# A minibinder against a GntR family transcriptional regulator

The binder covers a mostly helical surface on a GntR family transcriptional regulator from Micromonosporaceae. Leucine, valine and alanine form a hydrophobic center, with arginines on one side and a histidine and a short loop on the other.

Target sequence: MPRRMTYRQIADDIAARIATGEYPPESKIPSYSELSQLYSVSIATVQRALLVLHAKGVVYGEPGRGVYVKRHDDS

Starting binder, 72 residues: QHKMSKADFAEFLEAVDEAEAAKKYGLKRVGDDIVTFKGKTYDLLAFLKENGLEDMPDGLKEILDQVSALQQ

Predicted structure:
Amino acid sequence: MPRRMTYRQIADDIAARIATGEYPPESKIPSYSELSQLYSVSIATVQRALLVLHAKGVVYGEPGRGVYVKRHDDS
Amino acid sequence: QHKMSKADFAEFLEAVDEAEAAKKYGLKRVGDDIVTFKGKTYDLLAFLKENGLEDMPDGLKEILDQVSALQQ
């Protein structure tokens, strides 16, 4: 069985997917359930990873709608 | 209680993962959703609500449980 990722490793992997364009600016990040299945971790671990990404300014939350990729200011 | 900024939250999260930093900065859970950090008292649930993150209760609980575990 592959080694289980920590929440910081998951946060880094999601950030990498954002950087490669898999999750474009202003798009919705997959649901907690989808991420839980993708990384084989609990919902709590997913939420903690997303809180790390929020602290880094990479994502933002829209209550009742989910977590979204933050738009970069490119001007 | 002090209002937690995004920068405060980022520093707090780093300290939660580092026992020496947690000890250095006096990281303690002092209420259900209340922590002290760097001499200030913060309401983490209020921070999440202000930042549109109230849909993350399991993540918040895990963080608070870890802070409690650091205190023994």
């Amino acid at each position: 069985m592959p080694r289980r990722m920590t929440y910081r490793q998951i946060a880094d992997d999601i950030a990498a997917r954002i950087a490669t364009g898999e999750y474009p600016p202003e798009s919705k990040i997959p649901s907690y359930s989808e991420l839980s299945q993708l990384y084989s971790v609990s919902i709590a671990t997913v939420q903690r990873a997303l809180l790390v990404l929020h602290a880094k300014g990479v994502v933002y939350g829209e209550p009742g709608r989910g977590v979204y990729v933050k738009r970069h200011d490119d001007s | 209680q002090h209002k937690m900024s995004k920068a405060d939250f980022a520093e707090f999260l780093e300290a939660v993962d580092e026992a020496e930093a947690a000890k250095k900065y006096g990281l303690k859970r002092v209420g259900d959703d209340i922590v002290t950090f760097k001499g200030k008292t913060y309401d983490l649930l209020a921070f999440l609500k202000e930042n549109g993150l109230e849909d993350m209760p399991d993540g918040l609980k895990e963080i608070l449980d870890q802070v409690s575990a650091l205190q023994q």

Nothing here is measured: structures and outcomes alike are computed. Each mutant is made from and compared with the template, meaning the best design so far.

## The binder loop and its flanking helices

Leu53Tyr with Glu62Asp gives a far worse predicted binder. In the template, binder Leu53 lies in the loop against target His54, and Glu62 in helix 4 rests on target Ala44. The mutant cannot be placed reliably, so neither the bulkier ring nor the shorter acid can be singled out.

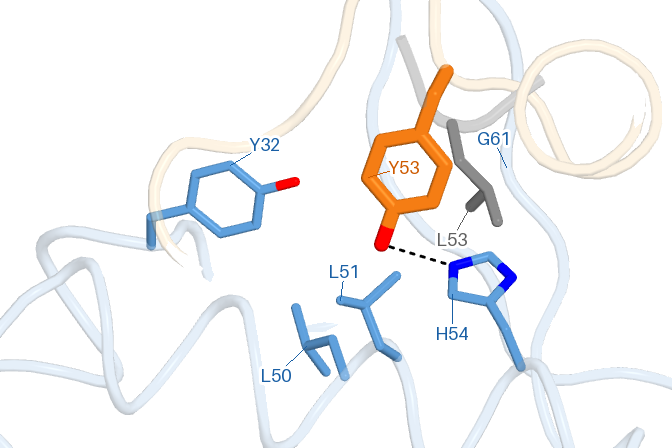
Leu53Tyr near target Tyr32, Leu51 and His54, with the old side chain gray, the new one orange and target residues blue. Each close-up shows one of several predicted models, with close polar atoms joined by dashes; the discussion ignores those that don't recur across predictions.

Met56Val is predicted to be strongly unfavorable for binding the target. The loop methionine nestles against target Gln47, Leu50 and Leu51, while the mutant has no dependable pose. Valine branches close to the backbone and may fit poorly where a flexible side chain can adapt.

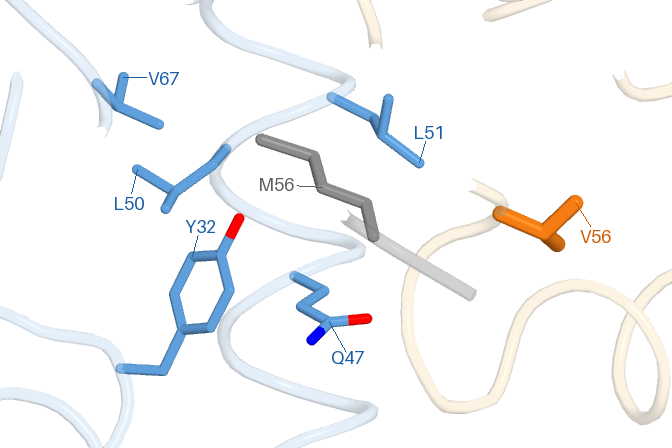
Met56Val laid onto the template pose, among target Tyr32, Gln47, Leu50 and Leu51.

Once Leu53Ser and Asp55Tyr are in the loop, affinity is expected to be much lower. Ser53 only grazes target His54. Tyr55 finds no lasting partner, whereas Asp55 hydrogen-bonds through its backbone to target Tyr32 and also bonds to the backbone of target Gly64. Binder Lys6 and Asn51 leave His54 as well, suggesting a wider loosening that either replacement could cause.

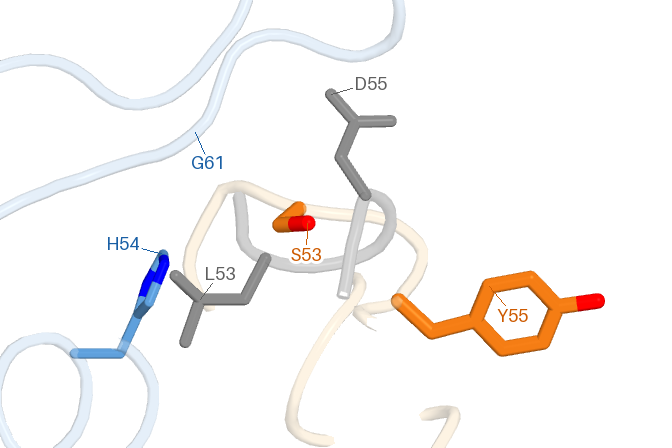
Asp55Tyr and Leu53Ser near target His54 and Gly61, with the template laid onto the mutant pose.

## The hydrophobic center and target His54

Phe9Tyr makes a worse binder in the prediction. Binder Phe9, in helix 1, covers target Leu51 and Ala55. Tyrosine keeps Ala55 but trades the Leu51 packing for a hydrogen bond to that residue's backbone, and binder Lys6 loses target His54. On this nonpolar patch, the new bond apparently does not repay the lost packing.

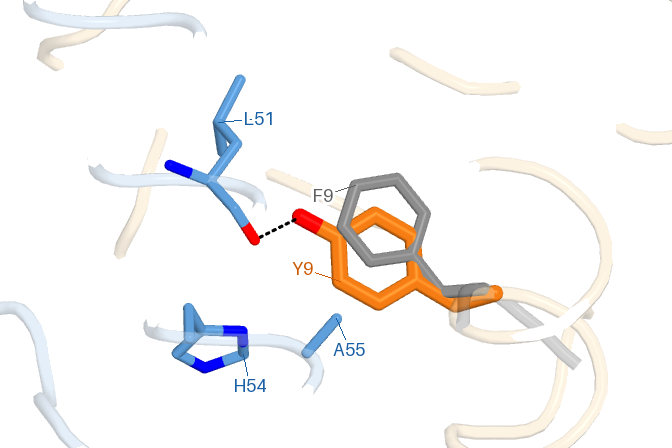
Phe9Tyr beside target Leu51, His54 and Ala55.

Glu14Gln with Asn51Asp is modelled as highly unfavorable for binding. In the template, Glu14 in helix 1 forms a salt bridge with target Arg8, and Asn51 in helix 3 leans on target His54. The pair removes one negative charge and introduces another, but the mutant's placement is too uncertain to show which matters.

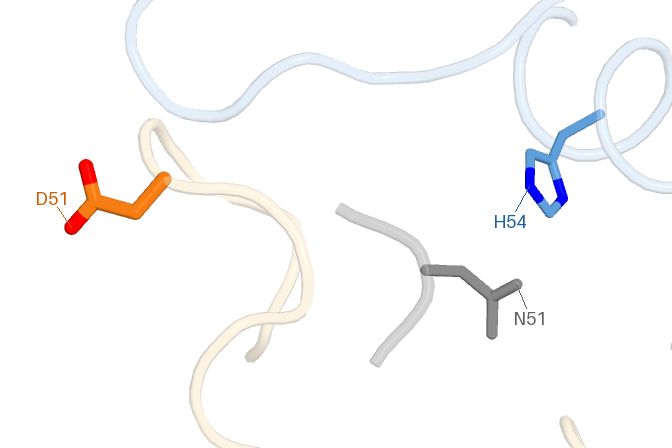
Asn51Asp laid onto the template pose, next to target His54.

With Leu53Asn and Met56Ser in the loop, predicted affinity is lower. Asn53 stays against target His54 and adds a hydrogen bond to it. Ser56 keeps target Gln47 and Leu51, gives up Leu50 and hydrogen-bonds to Tyr32. Elsewhere, binder Lys6 leaves His54 and binder Asp17 settles against target Tyr7. The polar bonds seem not to make up for the smaller hydrophobic surface.

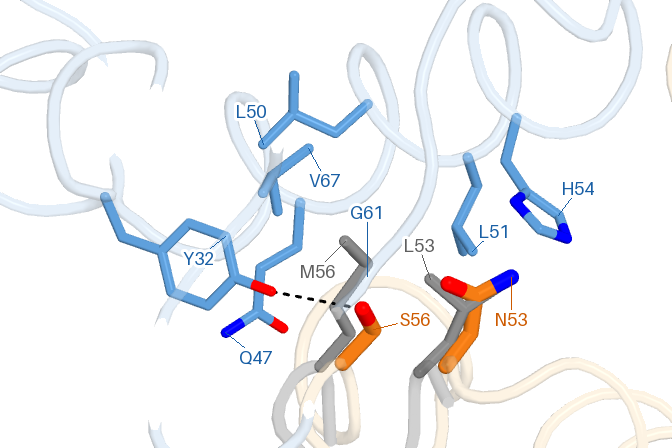
Met56Ser and Leu53Asn among target Tyr32, Gln47, Leu50, Leu51 and His54.

Leu53Asn alone yields a worse predicted binder. Asparagine again hydrogen-bonds to target His54 and lies against both it and Leu51. Binder Asp17 gains packing with target Tyr7, but binder Glu14 loses its salt bridge to target Arg8. Losing the leucine may thus be enough to explain the previous mutant, which would make serine easier to accommodate than valine at binder position 56.

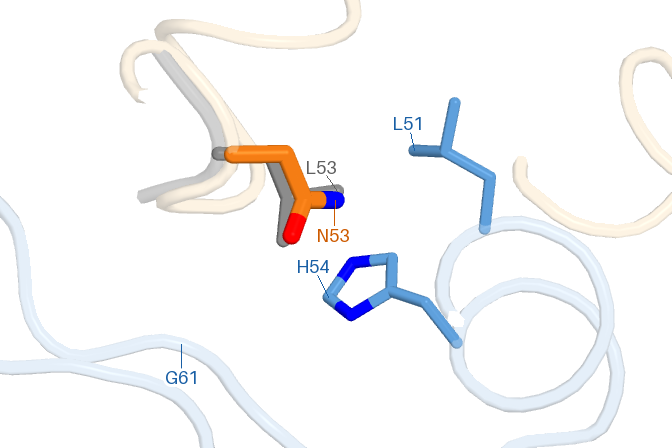
Leu53Asn beside target Leu51, His54 and Gly61.

Lys6Arg is computed to be favorable for binding the target, and this mutant becomes the template. Lys6, in helix 1, touches target His54. Arginine keeps that contact, extends across target Ala55 and Gly57, and hydrogen-bonds to the Ala55 backbone, although the like charge of target Lys70 remains close. Binder Ala10 now meets Ala55, and binder Phe47 meets His54. The broad guanidinium group probably helps seat this edge of the interface.

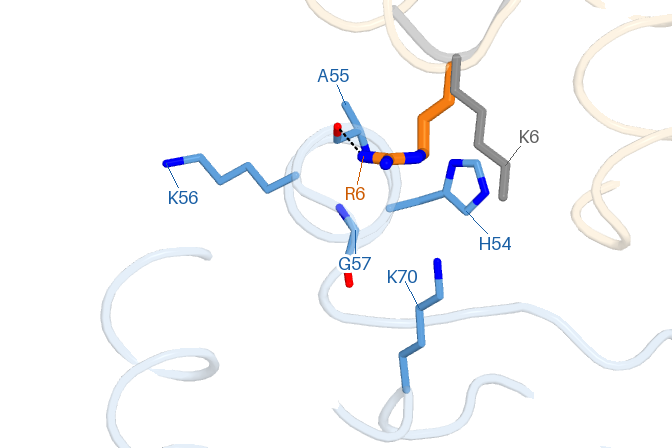
Lys6Arg with target His54, Ala55, Gly57 and Lys70.

Once Glu14Met and Leu53Asp are in the sequence, predicted affinity is far lower. Methionine cannot reproduce the salt bridge from binder Glu14 to target Arg8, and aspartate puts a charge where leucine rests on target His54. Either could be costly, but no trustworthy pose is available to distinguish them.

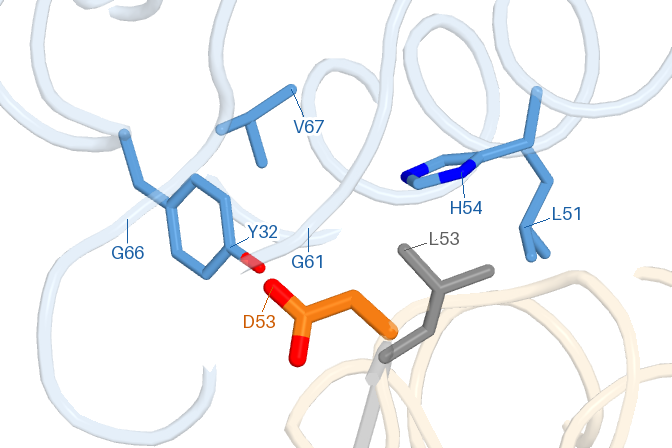
Leu53Asp near target Tyr32, Leu51 and His54.

## The rim and positions beyond it

Asp17Glu with Gly52Asn gives a worse binder as modelled. Asp17, in helix 1, hydrogen-bonds to target Tyr7 and bridges target Arg8 and Arg48. The longer glutamate keeps Tyr7 and Arg8 but loses Arg48. In the loop, Asn52 rests on target Pro63, which glycine only brushes, and binder Asp55 exchanges its backbone bond to target Tyr32 for side-chain contacts. The lost salt bridge is a plausible cause, though neither replacement is tested alone.

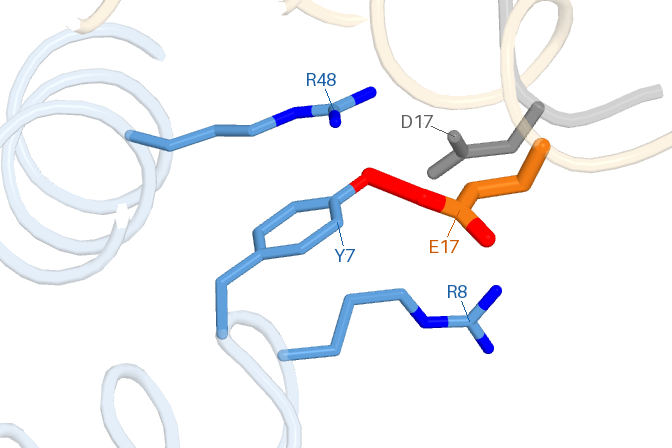
Asp17Glu with target Tyr7, Arg8 and Arg48.

Tyr25Lys with Phe47Tyr is predicted to favor binding, and both pass into the template. Binder position 25, in helix 2, has no persistent target contact with either side chain. In helix 3, Tyr47 keeps the ring packing against target His54 and adds a hydrogen bond to it, while binder Phe9 also reaches His54. The contacts point toward Tyr47, but a contribution from Lys25 cannot be excluded.

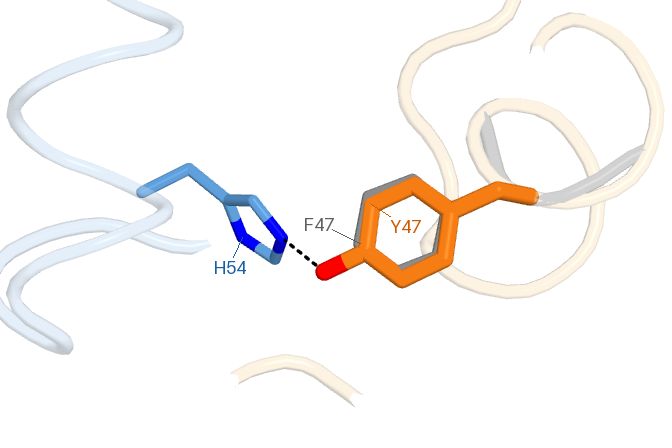
Phe47Tyr beside target His54.

With Lys28Arg in the sequence, expected affinity is about the same, and the replacement is not kept. Neither side chain at this binder loop position engages the target steadily, and the positive charge is conserved.

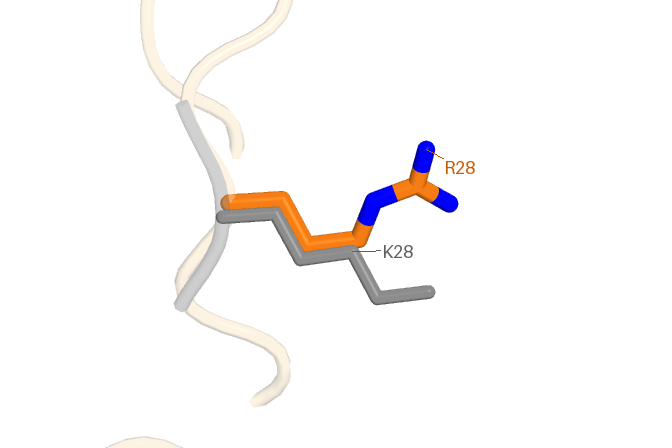
Lys28Arg, with no target residue close enough to be drawn.

## Along the target helix from Ala44 to Ala55

Leu13Ile with Asn51Tyr produces a much worse predicted binder. Leu13, in helix 1, sits on target Val52 and bonds through its backbone to target Arg8, whereas isoleucine meets target Leu51 instead. Binder Tyr51 only skims target His54 and Gly61, giving up the asparagine's packing on His54. The binder loop also loses contacts with target Tyr32, Pro63 and Gly64, so the altered shapes together may disturb how the binder sits.

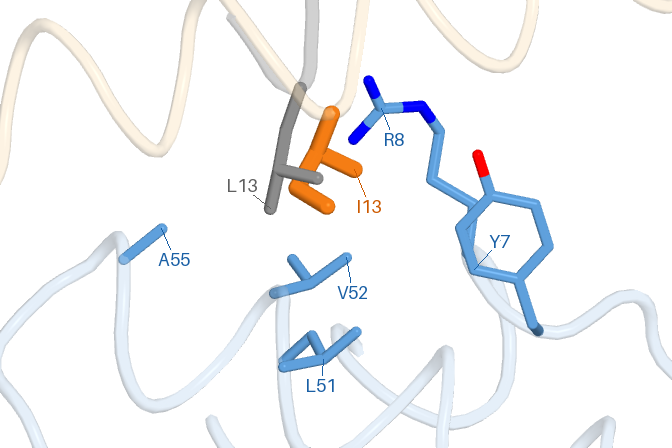
Leu13Ile among target Arg8, Leu51 and Val52.

Gly59Ser is unfavorable for predicted binding. Gly59, in helix 4, makes a backbone hydrogen bond to target Gln47. Serine retains it, presses against Gln47 and bonds to the backbone of target Arg48, while binder Phe9 loses target Ala55. The local contacts do not explain the decline, though a side chain here may shift the packing farther along.

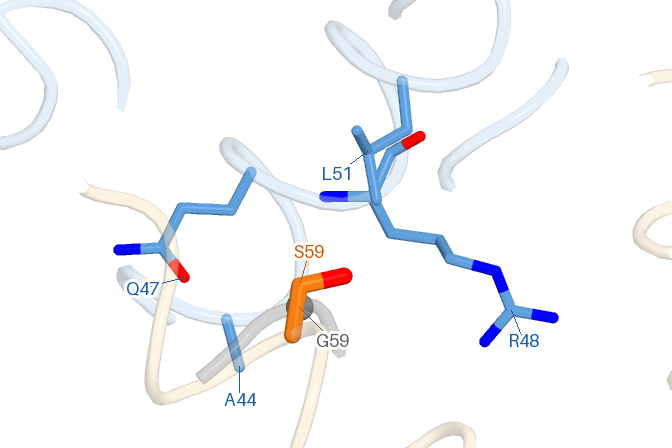
Gly59Ser near target Ala44, Gln47, Arg48 and Leu51.

Once Asp55Ser is in the loop, computed affinity is essentially unchanged, and the template keeps aspartate. Serine gives up the bond to target Gly64, but hydrogen-bonds to target Tyr32 and, through its backbone, to target Gln47. One set of polar contacts appears to stand in for the other.

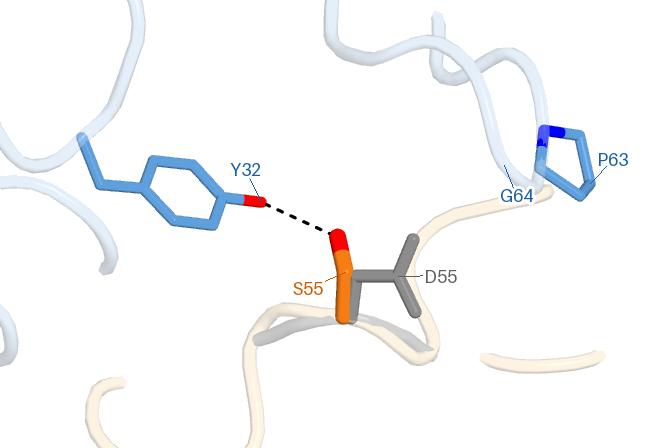
Asp55Ser with target Tyr32, Pro63 and Gly64.

Phe9Val is predicted to make a far worse binder. In this template, Phe9 spans target Leu51, His54 and Ala55, and the smaller valine no longer reaches His54. Binder Arg6 loses target Gly57, binder Glu54 loses target Pro63, and binder Asp55 rearranges around target Tyr32 and Gln47. The ring may therefore help position the binder as well as cover the patch.

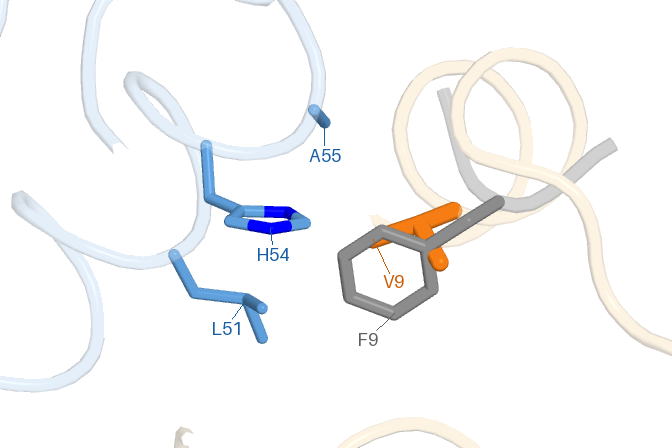
Phe9Val beside target Leu51, His54 and Ala55.

## The whole interface

The best design carries Lys6Arg, Tyr25Lys and Phe47Tyr. It is predicted to be a far better binder than the start, and its interface is modelled with confidence.

Final binder: QHKMSRADFAEFLEAVDEAEAAKKKGLKRVGDDIVTFKGKTYDLLAYLKENGLEDMPDGLKEILDQVSALQQ

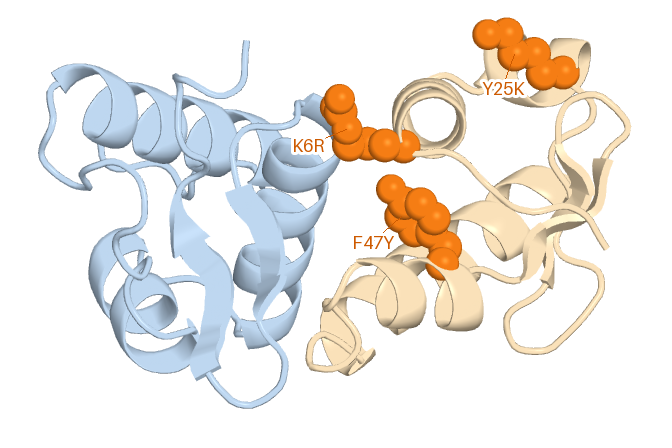
The final complex, with the target pale blue, the binder pale orange and the side chains that differ from the start as orange spheres.

The predictions favor nonpolar side chains over the target's center: binder Phe9 on Leu51, His54 and Ala55, binder Leu13 on Val52, and binder Met56 on Tyr32, Gln47, Leu50 and Leu51. Around target His54 they favor leucine at binder position 53, together with side chains that add hydrogen bonds while preserving packing, as Arg6 does and as Tyr47, tested only alongside Lys25, appears to. On the polar side, the preferred design keeps Asp17 between target Arg8 and Arg48 and Gly59 next to target Gln47, and either aspartate or serine serves at binder position 55.

The predictions argue against tyrosine or valine at binder position 9, asparagine at 53, valine at 56 and serine at 59. Every mutant that gives up Leu53 fares worse, although most carry a second replacement. On this surface, an added hydrogen bond seems to help only when the surrounding contacts survive.